A binder for this site on a putative bacterial cAMP phosphodiesterase has to cover strands, helices and loops in which oily side chains lie among polar ones. Every polar group it covers gives up water and needs a partner in return. The structures and binding outcomes described here all come from computation, and none is an experimental measurement.

Target sequence: MAARSLRHLIRDATLAKDDRPTVIAMHHPPFATGIAHMDALGLEGADALAQLLRQHPQVERLLCGHLHRSIQCRFGGTLASTCPSPAHQVALDLRADGPDCFVLEPPGYQLHLWHAGRLVSHTCVVGAYAGPYRFREGMC

Starting 70-residue minibinder: MLEEIKKNARRIVRENPGLKAIYIQVTPDGVVLVYDPDINEIEYDLKKVEKAVNDLGDMQLIVIDDDDDF

Structure prediction before any mutation:
């Protein structure tokens, strides 16, 4: 029931009727990240979604969460990505039997800017850090 | 934490008058939109974010509710 929803949520007439540059936001990444305990929840229906996306080249980004890490993958002819968490991150453990763990790497977020006909994304870190410093005196 | 993000977003909008929208992804499952030069209103309702971005007309945002494990 729930697993079939990814393709059905996108396949309605919205993509067929609108050729504007398109960004899709969803919670689960539809691609395998290599973190097995996180991947198991989001891959059902992924092939059908990829096929749908290849039919709609106006889709420029697939923005995802879930993984609490910055991860990128070409998927369905577009760029899919995940975002770090502002709290804890999922441990980078690529073993097939890796345990479900978190780490307190720096909290993060992403800024996605629509500017001059493109989406540009910056991964940011929460906190106070030294700087900015000029690269050259008088340049800033 | 959220206030630091808001302050940074407000600064970026103020410094870049050509921006149409700032789209802040700040949670594992959340999307925050700050658009127009006034970023005092950060929206967490994904359907309102979807509508606000689509109303700008330059691009389409489609928000998929696939959180059946929440």
């Amino acid at each position: 029931m729930a697993a079939r929803s990814l393709r059905h949520l996108i396949r309605d007439a919205t993509l067929a009727k609108d050729d504007r540059p398109t960004v899709i936001a969803m919670h689960h990444p539809p691609f395998a990240t290599g973190i097995a305990h996180m991947d198991a929840l989001g891959l059902e229906g992924a092939d059908a979604l990829a096929q749908l996306l290849r039919q709609h080249p106006q889709v420029e980004r697939l923005l995802c969460g879930h993984l609490h890490r910055s991860i990128q993958c070409r998927f369905g002819g577009t760029l899919a990505s995940t975002c770090p968490s502002p709290a804890h991150q999922v441990a980078l453990d690529l073993r097939a039997d890796g345990p479900d763990c978190f780490v307190l790497e720096p909290p993060g977020y992403q800024l996605h800017l629509w500017h001059a006909g493109r989406l540009v994304s910056h991964t940011c870190v929460v906190g106070a850090y030294a700087g900015p410093y000029r690269f050259r005196e008088g340049m800033c | 934490m959220l206030e630091e993000i808001k302050k940074n977003a407000r600064r970026i909008v103020r410094e870049n008058p050509g921006l149409k929208a700032i789209y802040i992804q700040v949670t594992p499952d959340g999307v925050v939109l700050v658009y127009d030069p006034d970023i005092n209103e950060i929206e967490y309702d994904l359907k309102k974010v979807e509508k606000a971005v689509n109303d700008l007309g330059d691009m389409q945002l489609i928000v998929i509710d696939d959180d059946d494990d929440f």

Each variant makes one substitution in the template, the best design so far.

Is predicted binding worse or better with K20I?

Result: Neither, and the template stays. In a binder loop, Lys20 rests against the target's Trp114. Isoleucine keeps that contact and adds a backbone hydrogen bond, while binder Asp58 loses touch with the same ring. The lysine's charge seems dispensable.

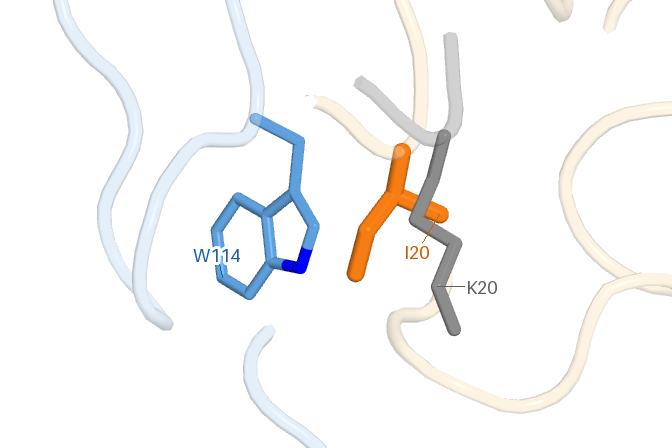
K20I beside target Trp114, with the old side chain gray, the new one orange and target residues blue. Here and below, any dashes link polar atoms that lie close in one sampled model; some don't hold up in repeat predictions, and the text doesn't count them.

Could Q25F weaken the interaction with the target?

Result: Unlikely; it is predicted to strengthen it, and this variant becomes the template. Gln25, in the binder's first strand, hydrogen-bonds to target Cys64, Gln110 and His112. Phenylalanine gives up those bonds and lies against Tyr109 and Leu111, which suit a nonpolar ring. The strand appears to shift by one residue: binder Ile22, Ile24 and Val26 now pair through their backbones with target Trp114, His112 and Gln110.

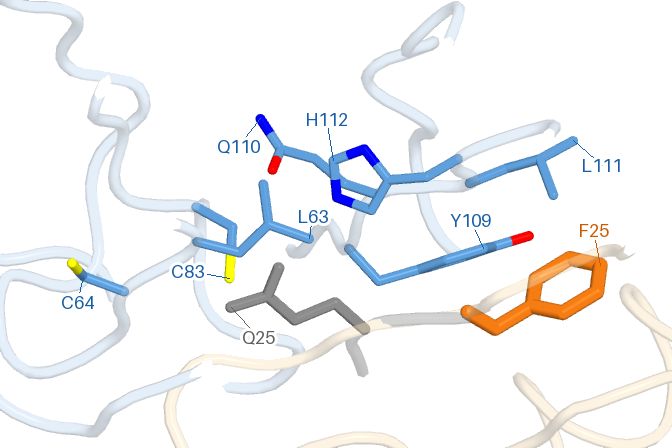
Q25F with target residues including Cys64, Tyr109, Leu111 and His112.

Does F25E damage binding to the target?

Result: It does; predicted binding suffers, so Phe25 stays. The ring's packing on target Tyr109 and Leu111 gives way to glancing contacts, and binder Val26 loses its backbone bond to target Gln110. A carboxylate is probably too costly to bury here.

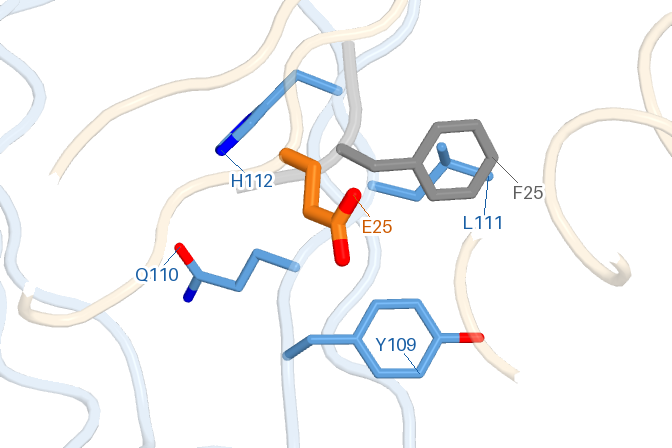
F25E with target Tyr109, Gln110, Leu111 and His112.

Does M59Y make the binder stick better?

Result: No, it makes modelled binding worse and is dropped. Binder loop residue Met59 touches target Val23 and Trp114 and hydrogen-bonds through its backbone to Arg20. Tyrosine adds contact with Pro21 but loses that bond, and the binder's Ile22 unpairs from Trp114. The stiff ring may fit less easily than flexible methionine.

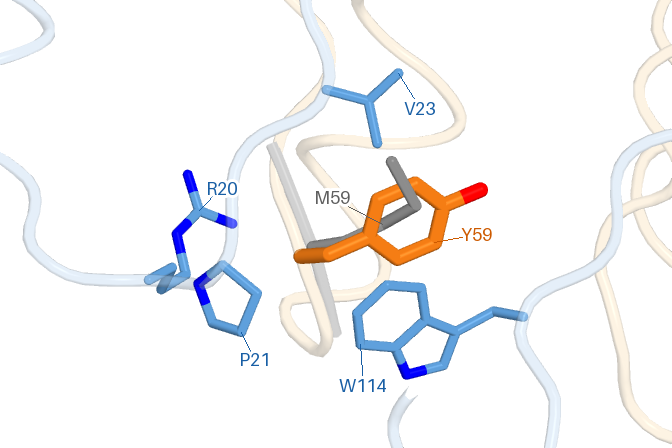
M59Y with target Arg20, Pro21, Val23 and Trp114.

What does I24T do to the strength of the complex?

Result: It weakens the predicted complex, so Ile24 stays. Threonine touches target Leu111, and the backbone bond to His112 passes from binder position 24 to Tyr23. This suggests that the strand slips back toward its starting alignment.

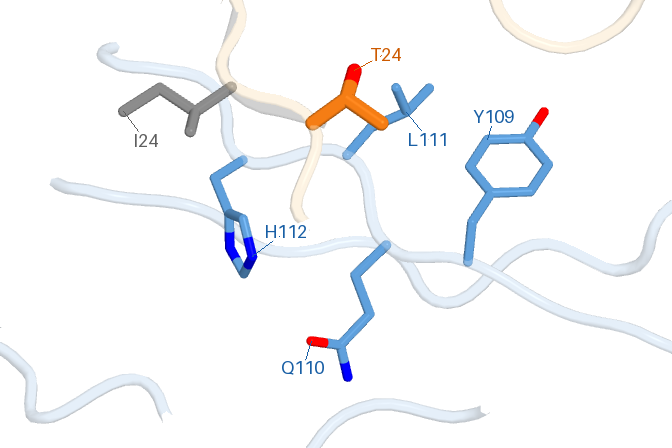
I24T with target Tyr109, Gln110, Leu111 and His112.

Does binding rise after V26I?

Result: No, it stays flat in the prediction, and the template is unchanged. Like valine, isoleucine at this binder strand position pairs with target Gln110 and leans on His112. It also reaches Leu63, but the extra nonpolar contact brings no evident gain.

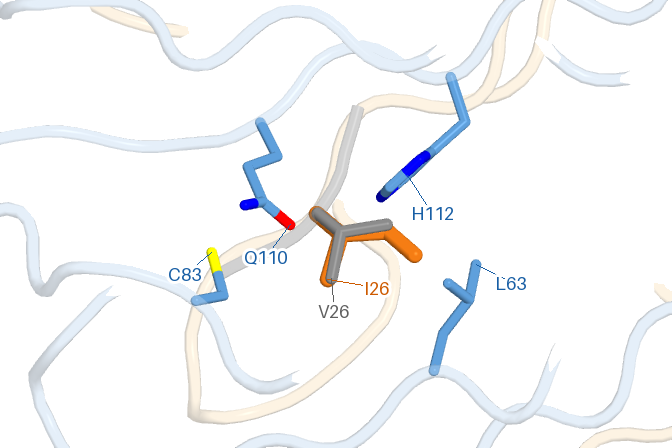
V26I with target Leu63, Cys83, Gln110 and His112.

Is predicted binding worse or better with V26T?

Result: Better, and this variant becomes the template. Threonine has nearly valine's shape and keeps both the backbone bond to target Gln110 and the packing on His112. It adds a hydrogen bond to that histidine, which plausibly explains why a hydroxyl helps where extra carbon does not.

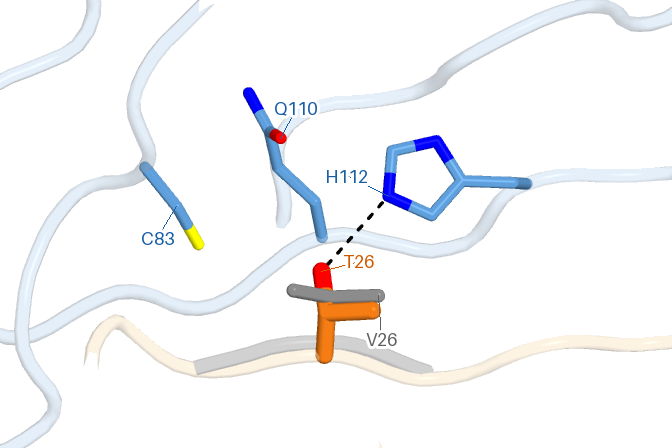
V26T with target Cys83, Gln110 and His112.

Could N8L weaken the interaction?

Result: Yes, it is expected to weaken it greatly, and Asn8 stays. This residue in the binder's first helix only grazes target Tyr109. Leucine packs against that ring, but binder Ile5 loses target Pro86 and binder Ala21 loses target His115. The helix may be displaced, though the contacts hardly explain so large a loss.

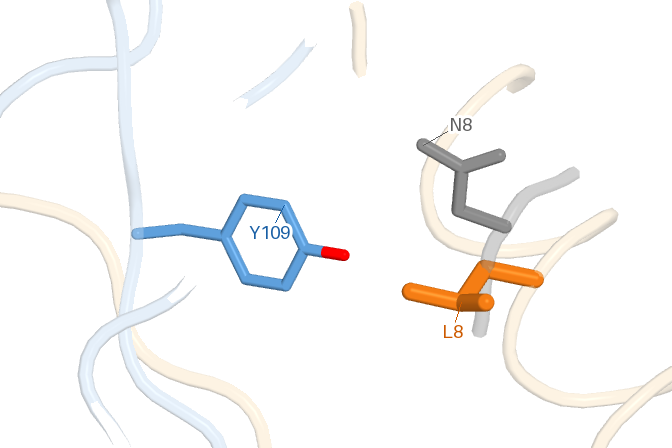
N8L beside target Tyr109.

Does I12E damage binding?

Result: It does; computed binding suffers, and the substitution is dropped. Ile12, on the same binder helix, brushes target Tyr109 and Leu111, whereas glutamate makes no lasting contact. Even the rim of this nonpolar patch may be a poor place for charge, or isoleucine may support the binder's own fold.

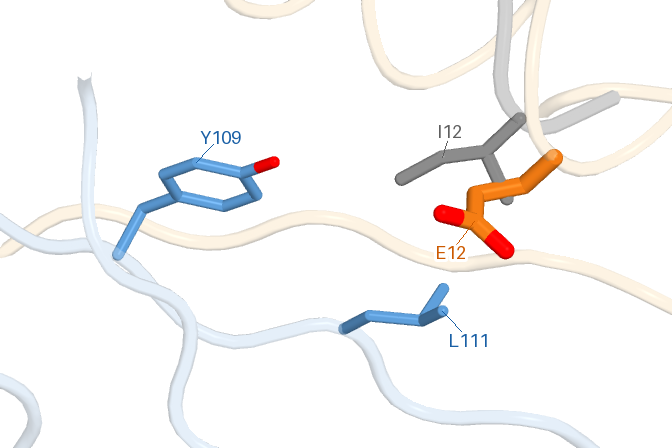
I12E with target Tyr109 and Leu111.

Does I5K make the binder stick better?

Result: No, predicted binding is far worse, so Ile5 stays. From the binder's first helix, isoleucine nestles against target Pro86, Tyr109 and Val126. Lysine holds none of these contacts, probably because its charged tip favors water over this largely nonpolar surface.

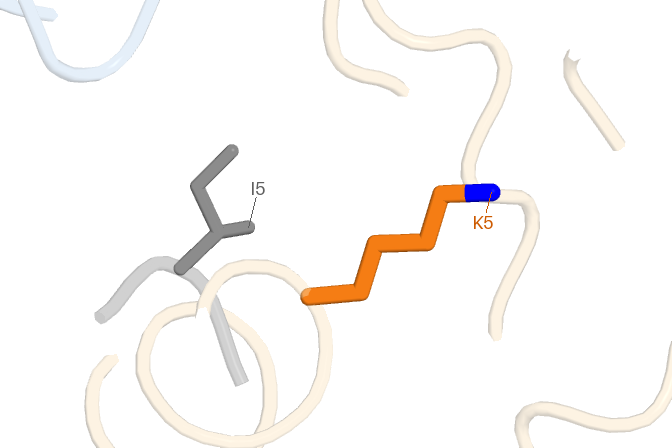
I5K with the old binder laid onto the new pose and no target residue close enough to draw.

What does Y23S do to the strength of the complex?

Result: It sharply weakens the modelled complex and is dropped. Tyr23, in the binder's first strand, covers target Leu111 and Leu113. Serine loses both contacts and instead makes a backbone bond to His112. It is probably too small and polar to cover the leucines.

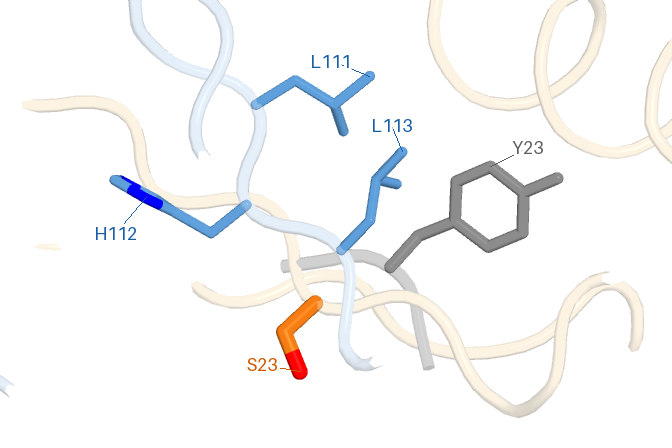
Y23S with target Leu111, His112 and Leu113.

Does binding rise after N54I?

Result: Yes, it is predicted to rise, and this variant becomes the template. Asn54, in the binder's fourth strand, makes a backbone hydrogen bond to target Arg20, while isoleucine has no persistent target contact. Nearby, binder Asp55 gains a salt bridge to Arg20, Gly57 replaces Met59 as a backbone partner of that arginine, and Lys51 bonds to target Thr14. The benefit looks indirect: isoleucine favors strands and may position its neighbors better.

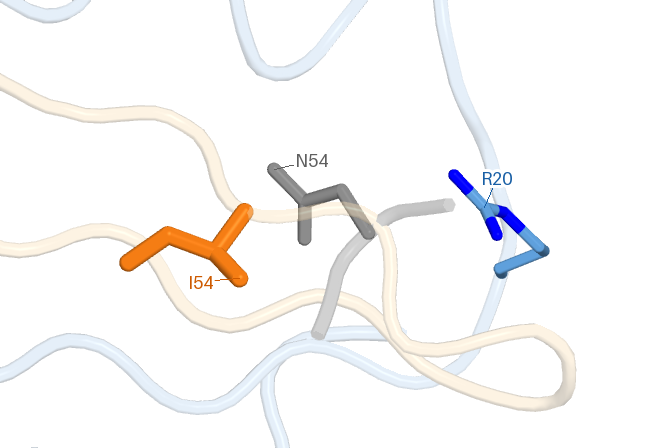
N54I near target Arg20.

Is predicted binding worse or better with Y23I?

Result: Worse, so Tyr23 stays. Isoleucine still touches target Leu111 and Leu113, although binder Leu19 loses target His115. Nonpolar character alone seems insufficient, and tyrosine's broad ring may cover the leucines more fully.

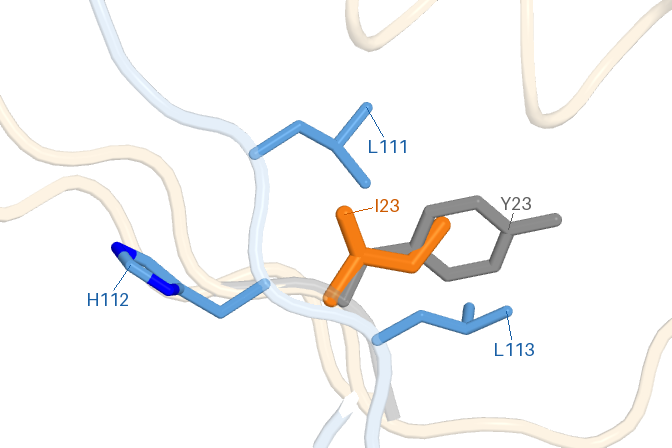
Y23I with target Leu111, His112 and Leu113.

Could I5F weaken the interaction?

Result: Unlikely; predicted binding stays similar, and the template is kept. Phenylalanine sits on target Pro86 and Tyr109 just as isoleucine does, with some contacts gained and lost elsewhere. Taken with I5K, this suggests that binder position 5 needs nonpolar bulk but tolerates different shapes.

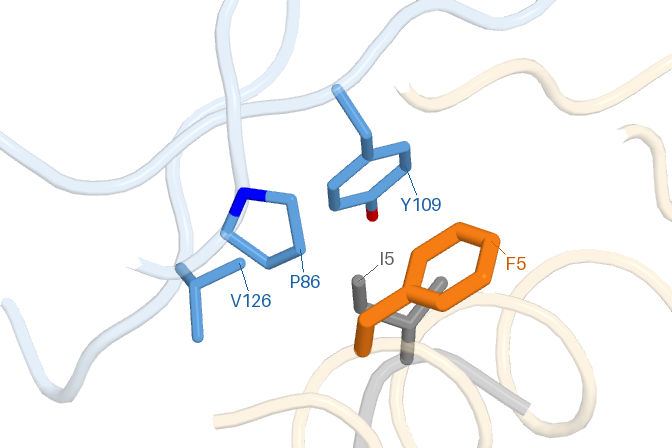
I5F with target Pro86, Tyr109 and Val126.

Does Y23D damage binding?

Result: It does; predicted binding suffers badly, and the substitution is dropped. Aspartate still touches target Leu111 and Leu113, but leucines cannot compensate a charge for lost water. New contacts from binder Leu46 to target Ala25, Met26 and His27 do not rescue it.

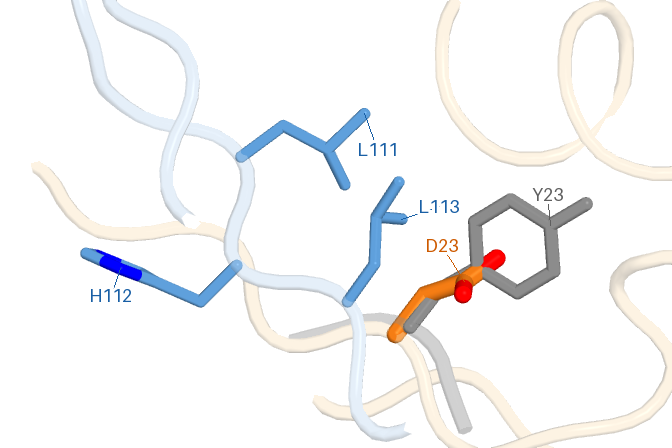
Y23D with target Leu111, His112 and Leu113.

Does I24T make the binder stick better now that the template carries Thr26 and Ile54?

Result: No, it makes computed binding far worse, so Ile24 stays. Threonine keeps isoleucine's packing on target His112 but loses the backbone bond, and binder Phe25 loses target Leu111. In both templates, the larger nonpolar side chain seems to help hold the strand in place.

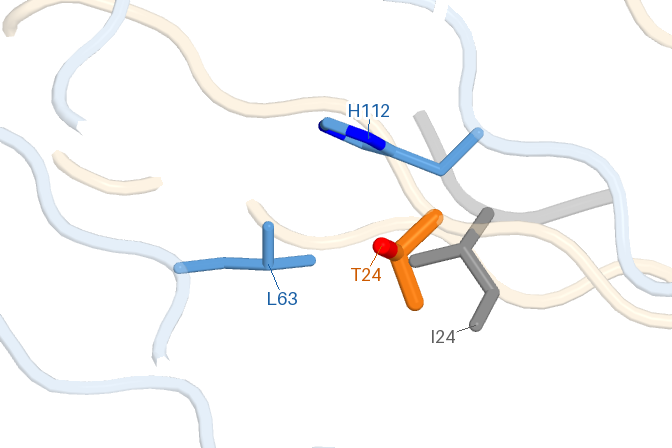
I24T with target Leu63 and His112.

What does F25R do to the strength of the complex?

Result: It greatly weakens the predicted complex and is dropped. Arginine abandons the ring's contacts with target Tyr109 and Leu111 and finds no stable replacement, while binder Ile22 unpairs from target Trp114. Either sign of charge appears unsuited to this patch.

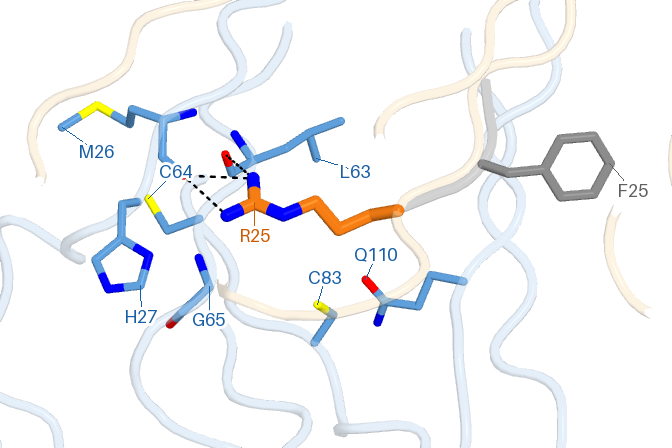
F25R with target residues including His27, Leu63, Cys83 and Gln110.

The best design carries Q25F, V26T and N54I and is predicted to bind far better than the starting design, with a confidently modelled interface.

Final sequence: MLEEIKKNARRIVRENPGLKAIYIFTTPDGVVLVYDPDINEIEYDLKKVEKAVIDLGDMQLIVIDDDDDF

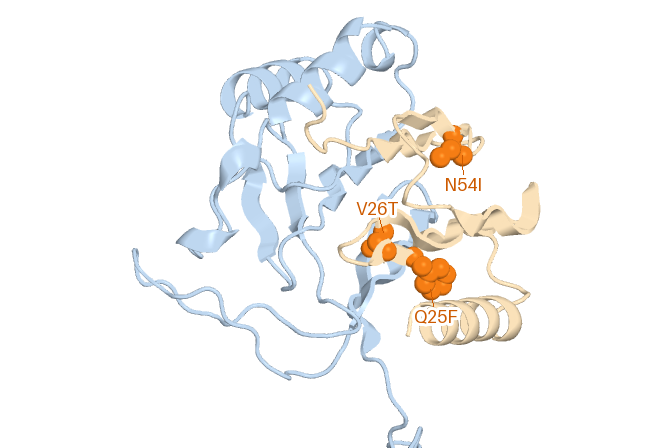
The final complex, with the target pale blue, the binder pale orange and side chains that differ from the start as orange spheres.

The predictions favor a binder that pairs with two target strands. Binder Ile22, Ile24 and Thr26 make backbone bonds to target Trp114, His112 and Gln110. Binder Gln60, Ile62 and Ile64 do the same along target Pro21 to Ala25, although their side chains are not varied here.

Along the first binder strand, the favored side chains are aromatic rings at 23 and 25, covering target Tyr109, Leu111 and Leu113, isoleucine at 24, and threonine at 26 to hydrogen-bond with target His112. In the binder's helix, position 5 suits a bulky nonpolar residue against target Pro86 and Tyr109. Isoleucine is preferred to asparagine at binder position 54, apparently for its effect on neighboring polar contacts.

The predictions disfavor the charged residues tried at binder positions 5, 12, 23 and 25, smaller side chains at 23 and 24, leucine at 8 and tyrosine at 59. Added contact is not enough in itself: it appears to help when it matches the target's local chemistry and preserves the strand pairing.